A binder for this site on the DUF427 domain-containing protein from an unclassified Marinomonas had to match a chemically mixed surface. Loops presented leucines and a proline among polar side chains and open backbone groups, while neighbouring strands added aromatic rings and charges of both signs. The problem was to cover the nonpolar parts without leaving buried polar groups unpaired.

Target sequence: MLKKAPGFIDNPLHKIVITPSNTTAKVSYEGHVIAMSSHLLILDEAGLSKVVYIPVKDIKMSLLAENQHKTYCPYKGHASYWSLMLEKKTIENLAWGYKSPFLECESLINHLAFYQNKVEIELIG

Starting nanobody, numbered sequentially along the chain: QVQLVETGGGLVQPGGSLRLSCAASGFTFSKNAMGWARQVPGKGLEWVSYIWIDGEAAYQDSVKGRFTISRDNAKSTVYLQMNSLKPEDTAVYYCATERGTSDPSDYSRSWGQGTQVTVSS

The two are predicted to dock like this:
Amino acid sequence: MLKKAPGFIDNPLHKIVITPSNTTAKVSYEGHVIAMSSHLLILDEAGLSKVVYIPVKDIKMSLLAENQHKTYCPYKGHASYWSLMLEKKTIENLAWGYKSPFLECESLINHLAFYQNKVEIELIG
Amino acid sequence: QVQLVETGGGLVQPGGSLRLSCAASGFTFSKNAMGWARQVPGKGLEWVSYIWIDGEAAYQDSVKGRFTISRDNAKSTVYLQMNSLKPEDTAVYYCATERGTSDPSDYSRSWGQGTQVTVSS
């Protein structure tokens, strides 16, 4: 059972909106396609940059390796991180996700987001 | 070092107005949400108003229509205009910011020293 976010208990004026989108996202690094999905979640914290979350089923997880890095957000939960493992290089911590997000962000389960400065994210149609 | 410095508190009669200011430094002001919280005597800390980087604002129900939050990114300053003040608005008002919420990073929250607002006959 997911817990209520302590951040929203402490600051009920904070706002996060997560909206499904049928726009197609293609995530790639130097020509390697990492993910392609038309079943996106768009996370919008009012006035901040929108973040695209992609279902794990649409991500080529065989290219990714989870590591020990973690961060914490009192609104979303503890983030886990994945690195891109290519034959001769590793791109560290290019993706994150919440394995057990707080209740208000429950829909993020089984989704990852990617850093826009580390990958190419193309939105099609 | 993050610094938040509130000014503008004082004693005012019921129905009066005050304008609080919070000068911020030590972080990228324009990329962070800002807020005001207050410590009412005998109660815990409660958020009063919050303003995001695009200027969208939210208010606690008890102050809606009376208080207005605004920001001036060029001056790295957030304001709280408080009109139609009531004795129950008596509190120490704190300026605050939160960082690390949209992209994952270590979350942090910073507070000013507070400014006293007293609404009394």
């Amino acid at each position: 059972m997911l817990k209520k976010a302590p951040g929203f208990i402490d600051n009920p004026l904070h706002k996060i909106v997560i909206t499904p989108s049928n726009t197609t996202a293609k995530v790639s690094y130097e020509g390697h396609v990492i993910a392609m999905s038309s079943h996106l979640l768009i996370l919008d914290e009012a006035g901040l940059s929108k973040v695209v979350y992609i279902p794990v089923k649409d991500i080529k997880m065989s290219l990714l390796a989870e590591n020990q890095h973690k961060t914490y957000c009192p609104y979303k939960g503890h983030a886990s991180y994945w690195s891109l493992m290519l034959e001769k290089k590793t791109i560290e911590n290019l993706a994150w996700g919440y394995k057990s997000p707080f209740l208000e962000c429950e829909s993020l389960i089984n989704h990852l987001a990617f850093y826009q400065n580390k990958v190419e994210i193309e939105l099609i149609g | 070092q993050v610094q938040l410095v509130e000014t503008g508190g004082g004693l005012v009669q019921p129905g009066g107005s005050l304008r609080l200011s919070c000068a911020a430094s030590g972080f990228t002001f324009s990329k962070n949400a800002m807020g005001w919280a207050r410590q009412v005597p005998g109660k815990g800390l409660e958020w009063v108003s919050y303003i995001w980087i695009d200027g969208e604002a939210a208010y606690q129900d008890s102050v809606k229509g009376r208080f207005t939050i605004s920001r001036d990114n060029a001056k790295s300053t957030v304001y709280l205009q408080m009109n139609s003040l009531k004795p129950e608005d008596t509190a120490v008002y704190y300026c605050a910011t939160e960082r690390g919420t949209s992209d994952p990073s270590d979350y942090s929250r910073s507070w000013g020293q507070g400014t006293q607002v007293t609404v009394s006959s």

All structures and effects on binding described here were computed rather than measured, and they may be mistaken.

In the starting model, the binder's CDR2 lay against target Leu13 to Lys15 and Ala46 to Leu48. CDR3 reached from target Asp10 and Asn11 across Pro74, Tyr75 and Lys76 to Trp96 and Tyr115. Each candidate was made from, and compared with, the best design up to that point, called the parent sequence.

The first candidate, I53F with S102W, was predicted to be strongly deleterious. Binder Ile53 had rested on target Gly47 and Leu48, while binder Ser102 had hydrogen-bonded to target Glu45 and the Ser49 backbone. No reliable binding mode emerged with the aromatic replacements, perhaps because one or both were too bulky.

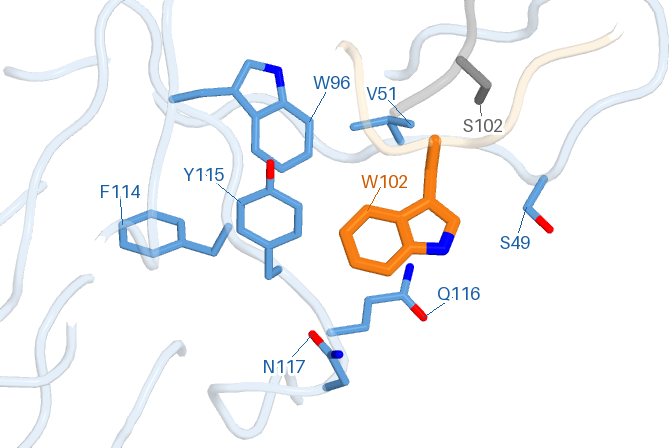
S102W near target Ser49, Val51, Trp96 and Tyr115, with the old side chain in gray, the new one in orange and target residues in blue. Dashes in these pictures mark polar contacts in a single prediction; the text counts only contacts that most of the models share.

I53P with Y59E was predicted to be neutral, and the parent sequence was kept. Binder Pro53 retained the contact with target Leu48 but not Gly47, and binder position 59 only grazed target Leu13 as either residue. Elsewhere, gains and losses may have cancelled: binder Pro104, for example, exchanged a backbone hydrogen bond to target Tyr115 for one to Thr71.

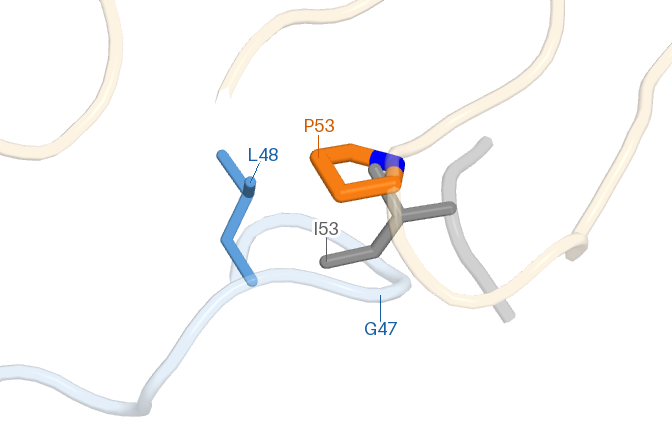
I53P beside target Gly47 and Leu48.

A strongly deleterious effect was predicted for Y50E with E98T. Binder Tyr50 had covered target Leu13, and binder Glu98 had hydrogen-bonded to target Asn11 and Tyr75. The candidate could not be placed with confidence. A charge beside leucine could have been costly, as could a threonine too short to reach the polar partners.

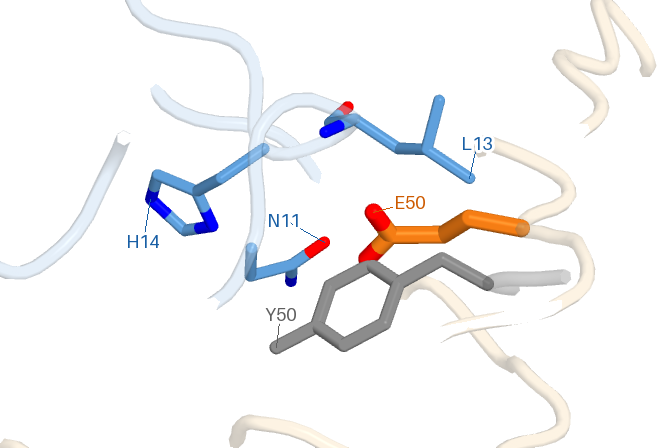
Y50E with target Asn11, Leu13 and His14.

I53T with S105N was also predicted to be highly deleterious, leaving the complex poorly defined. Threonine offered less nonpolar surface to target Leu48 than isoleucine had, and asparagine enlarged a binder residue that had only brushed target Thr71, Tyr72 and Tyr81. These modest contacts did not readily explain so large an effect.

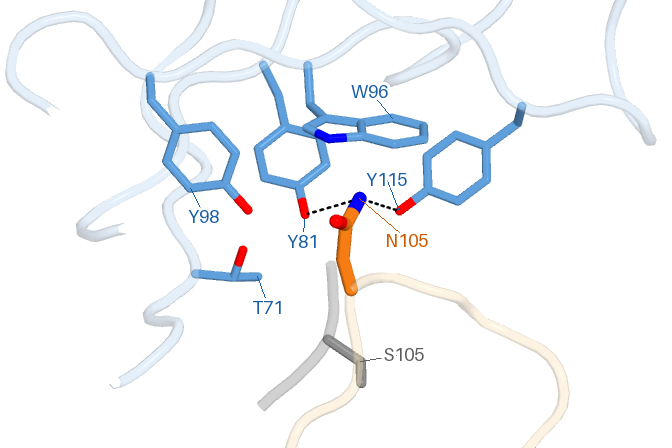
S105N near target Thr71, Tyr81, Trp96, Tyr98 and Tyr115.

For Y50L with Y107R, the prediction was severely deleterious. Binder Tyr50 had lain against target Leu13 and binder Tyr107 against target Pro74, and no convincing arrangement remained without them. Aromatic rings stack well on proline, so arginine may have been a poor substitute, although its effect was not isolated.

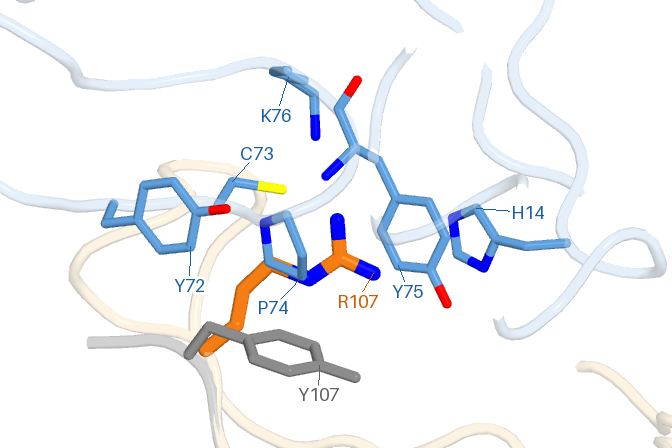
Y107R, overlaid on the parent's pose, near target Tyr72, Pro74 and Tyr75.

Combining D106Y with Y107F was predicted to be strongly deleterious and gave no dependable model of the complex. Phenylalanine kept a ring that could in principle meet target Pro74, and binder Asp106 had scarcely reached target Thr71. The old contacts therefore left the result unexplained, though a change in CDR3 shape was possible.

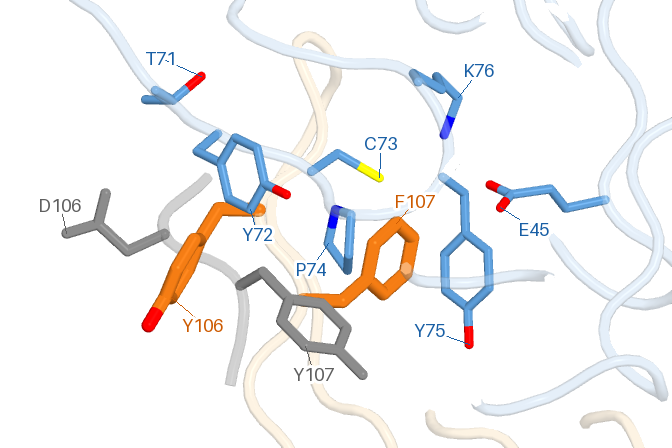
D106Y and Y107F, overlaid on the parent's pose, near target Glu45 and Thr71 to Lys76.

The candidate carrying Y107R and R109K was predicted to be very deleterious. It altered both the binder's ring on target Pro74 and its salt bridge to target Asp10, and its position on the target became uncertain. Lysine preserved the charge at 109, but has less reach and fewer hydrogen-bond donors than arginine.

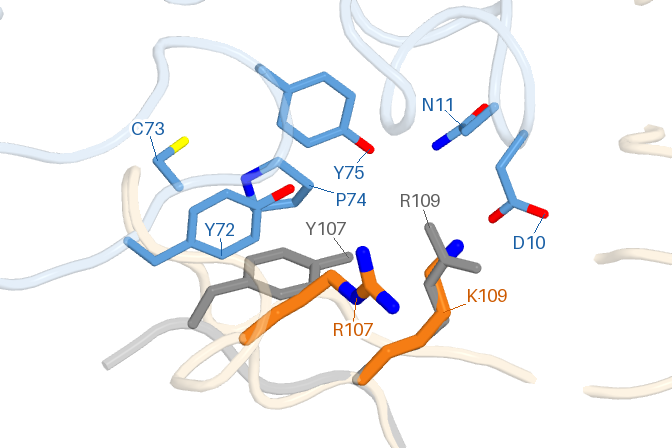
Y107R and R109K, overlaid on the parent's pose, with target Asp10, Asn11, Pro74 and Tyr75.

E98G with S108E had a strongly deleterious predicted effect, with no trustworthy bound structure. Glycine removed the side chain that had linked target Asn11 and Tyr75, and may also have loosened CDR3. Binder Ser108 had made no consistent target contact, but a new charge there could still have contributed.

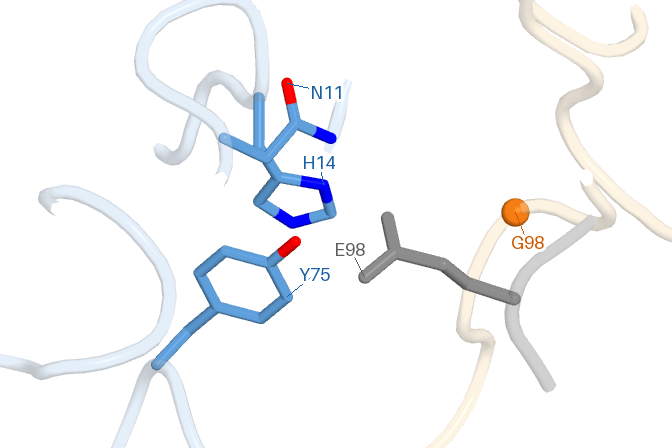
E98G, overlaid on the parent's pose, with target Asn11, His14 and Tyr75.

Y59F with R109H was likewise predicted to be highly deleterious, and its binding geometry was unresolved. Binder Tyr59 had been at the fringe of target Leu13, whereas binder Arg109 had paired with target Asp10. Histidine, shorter and mostly uncharged, would probably not have sustained that salt bridge.

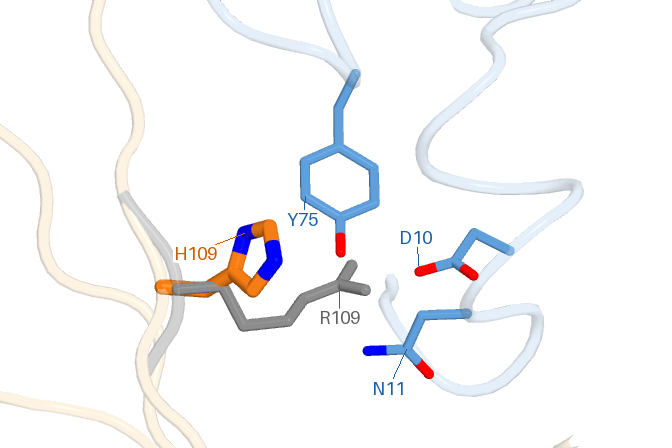
R109H, overlaid on the parent's pose, with target Asp10, Asn11 and Tyr75.

W52A with D103T was predicted to be beneficial, and this candidate became the parent sequence. Binder Trp52 had spread over target Leu13, His14, Lys15 and Ala46 and hydrogen-bonded to the Ala46 backbone, while Ala52 touched only target Gly47. Binder Asp103 had skimmed target Val51, Trp96 and Tyr115, while Thr103 settled against Tyr115.

Elsewhere in the binder, Glu98 gained a hydrogen bond to target His14, Thr101 and Ser102 gained packing against target Cys73 and Glu45 respectively, and Asp54 left target Gly47. Removing a charge beside the aromatic patch may have made burial easier, and removing the indole may have let CDR3 seat more closely. Neither substitution was tested alone.

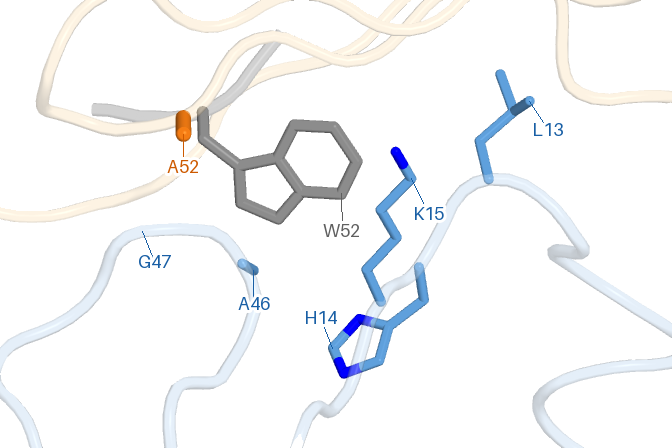
W52A with target Leu13, His14, Lys15, Ala46 and Gly47.

On this new parent sequence, S102M with Y107H was predicted to be strongly deleterious. Binder Ser102 had fitted against target Glu45 and Leu48, where methionine may have been too long, and histidine offered target Pro74 a smaller, more polar ring. The modelled complex was too uncertain to separate these explanations.

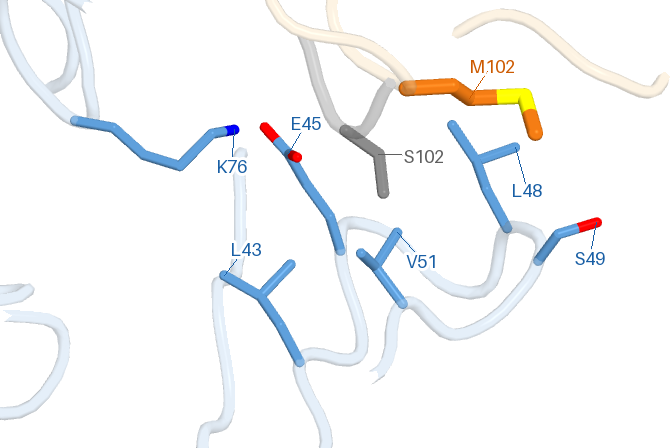
S102M among target Leu43, Glu45, Leu48, Ser49, Val51 and Lys76.

The prediction for Y50L with E98I was severely deleterious, without a credible placement on the target. Binder Tyr50 had contacted target Leu13 and Ala46, which leucine might have covered differently. Isoleucine could not supply the side-chain hydrogen bonds that binder Glu98 had made to target Asn11, His14 and Tyr75.

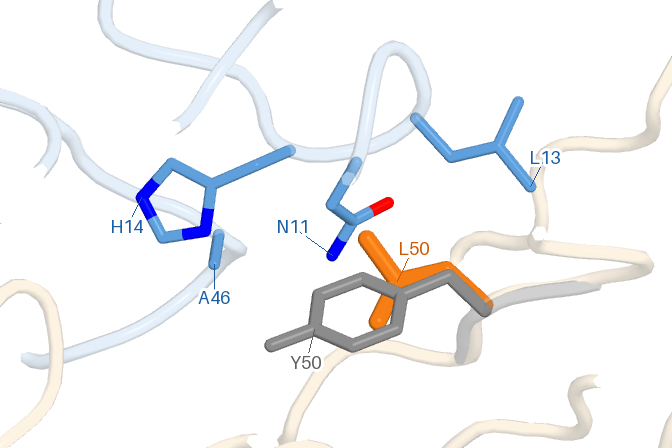
Y50L, overlaid on the parent's pose, with target Asn11, Leu13, His14 and Ala46.

Y50N with A58N was predicted to be beneficial, and both substitutions were carried forward. At binder position 50, packing against target Leu13 and Ala46 gave way to a hydrogen bond to the Leu13 backbone. Binder Asn58 touched that leucine more lightly than alanine had, and binder Glu98 lost its bond to target His14. A short, neutral amide pairing with the backbone may have outweighed these losses, although the share of each substitution was unknown.

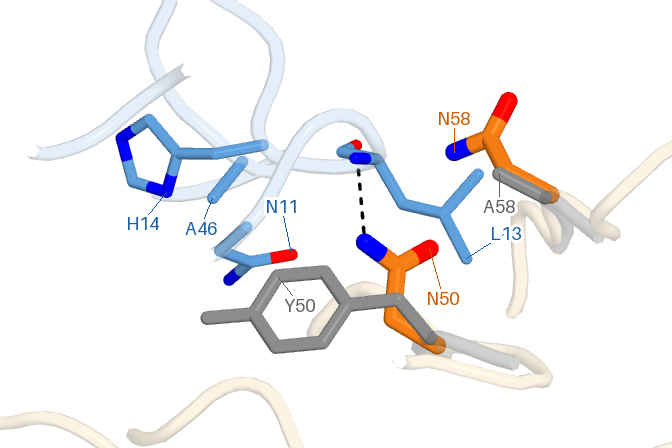
Y50N and A58N with target Asn11, Leu13, His14 and Ala46.

S102G with R109I was predicted to be very deleterious and yielded no well-defined complex. Glycine could still have made the backbone hydrogen bond to target Glu45, but it left no side chain against Glu45 and Leu48 and may have made CDR3 too flexible. Binder Arg109 only lightly touched target Asp10, Asn11 and Tyr75 in this parent sequence, though its charge may still have mattered.

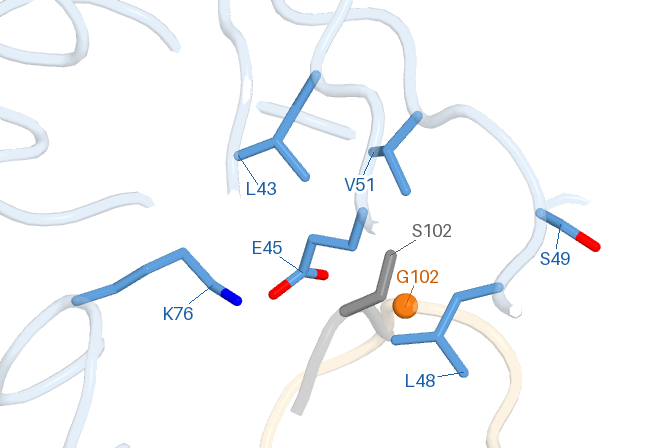
S102G near target Leu43, Glu45, Leu48 and Ser49.

Together, I53V and E98P were predicted to be strongly deleterious, and the bound orientation was unreliable. Valine shortened the side chain lying on target Leu48. Proline removed the carboxylate that had bonded to target Asn11 and Tyr75, and could also have distorted the base of CDR3.

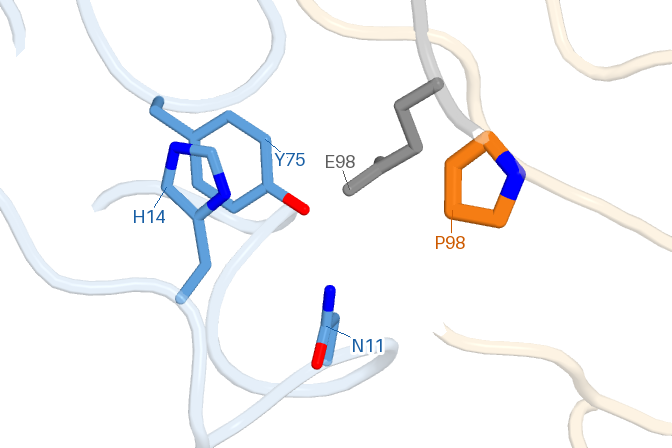
E98P with target Asn11, His14 and Tyr75.

I53P with T101I was predicted to be strongly beneficial and supplied the next parent sequence. Binder Pro53 stayed against target Leu48. Binder Ile101 kept threonine's contact with target Tyr75 and its backbone hydrogen bond to Lys76, but now met Leu48 instead of Cys73. Binder Thr103 also gained contact with target Trp96.

Replacing a hydroxyl with hydrocarbon plausibly suited the space between the target's leucine and tyrosine. I53P had earlier appeared in a neutral candidate, which hinted at a larger role for Ile101, but the different partner and background left that unproven.

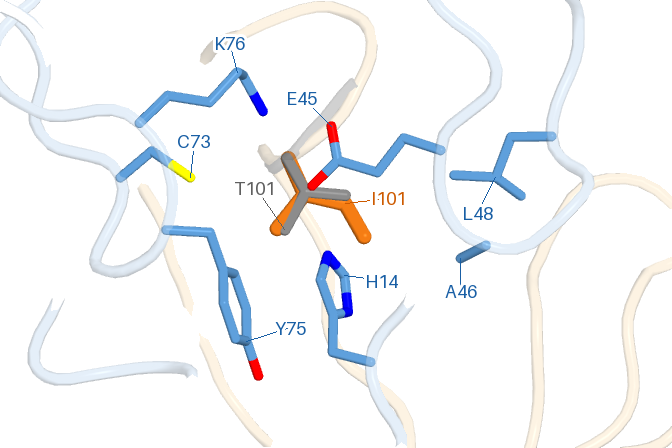
T101I with target Leu48, Cys73, Tyr75 and Lys76.

A highly deleterious effect was predicted for E98Q with T103D, which could not be positioned reliably. Glutamine kept the length of binder Glu98 but lost its charge, possibly weakening the bonds to target Asn11 and Tyr75. Aspartate put a charge back where binder Thr103 had lain against target Trp96 and Tyr115.

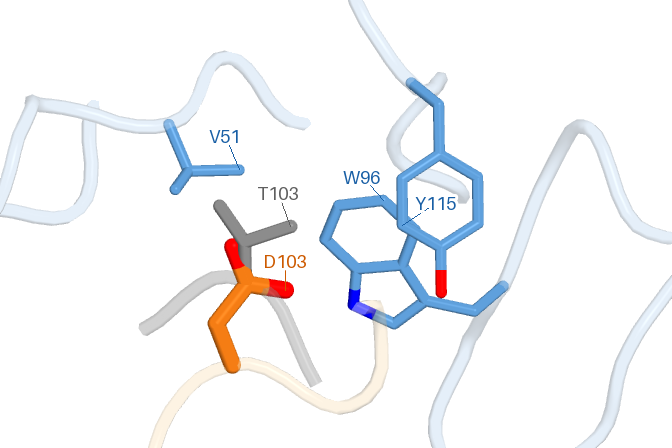
T103D beside target Val51, Trp96 and Tyr115.

A52Y with E98N was predicted to be strongly deleterious, again with no clear binding mode. Asparagine may have been too short to link target Asn11 and Tyr75. Tyrosine restored bulk where binder Ala52 had met target Gly47, although the starting design had accommodated tryptophan there, so size alone was an uncertain explanation.

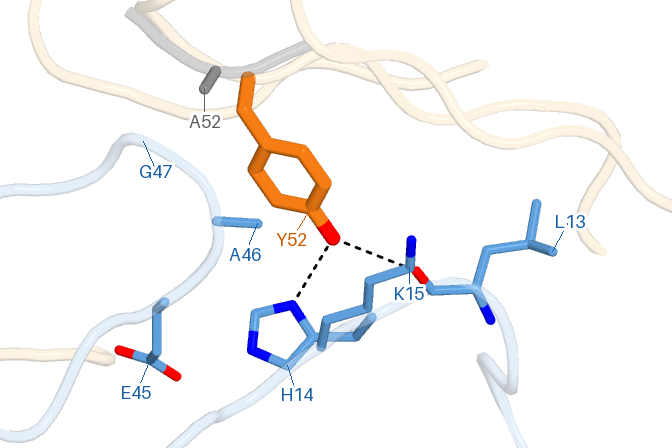
A52Y near target Leu13, His14, Lys15, Ala46 and Gly47.

The best design overall was the candidate that introduced I53P and T101I, which also carried Y50N, W52A, A58N and D103T. Together these substitutions were predicted to be strongly beneficial relative to the start, and the interface was modelled with confidence.

Final sequence: QVQLVETGGGLVQPGGSLRLSCAASGFTFSKNAMGWARQVPGKGLEWVSNIAPDGEANYQDSVKGRFTISRDNAKSTVYLQMNSLKPEDTAVYYCATERGISTPSDYSRSWGQGTQVTVSS

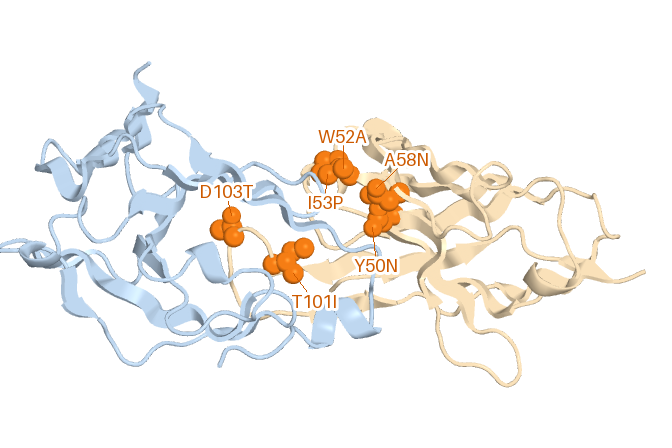
The whole final complex, with the target in pale blue, the binder in pale orange and side chains that differ from the start as orange spheres.

Against this target, the predictions favored a CDR3 that combined polar anchors with close packing. Binder Glu98 offered a carboxylate to target Asn11 and Tyr75, and binder Arg109 a positive charge to target Asp10. Between them in the binder, nonpolar Ile101 spanned target Leu48 and Tyr75, small Ser102 fitted against target Glu45 and Leu48, uncharged Thr103 and Pro104 met the target's Trp96 and Tyr115 patch, and aromatic Tyr107 covered target Pro74.

In CDR2 they favored compact side chains: Asn50 bonding to the backbone of target Leu13, Ala52 and Pro53 following target Gly47 and Leu48, and Asn58 resting on target Lys15. The binder's framework Trp47 added cover for target Asn11 and Leu13.

The predictions argued against replacing binder Glu98, Ser102, Tyr107 or Arg109, since every candidate that did so fared far worse, even with a similar residue. More tentatively, they disfavored a large ring at binder position 52 and a negative charge at 103. Because substitutions always came in pairs, these preferences were inferred from patterns across candidates.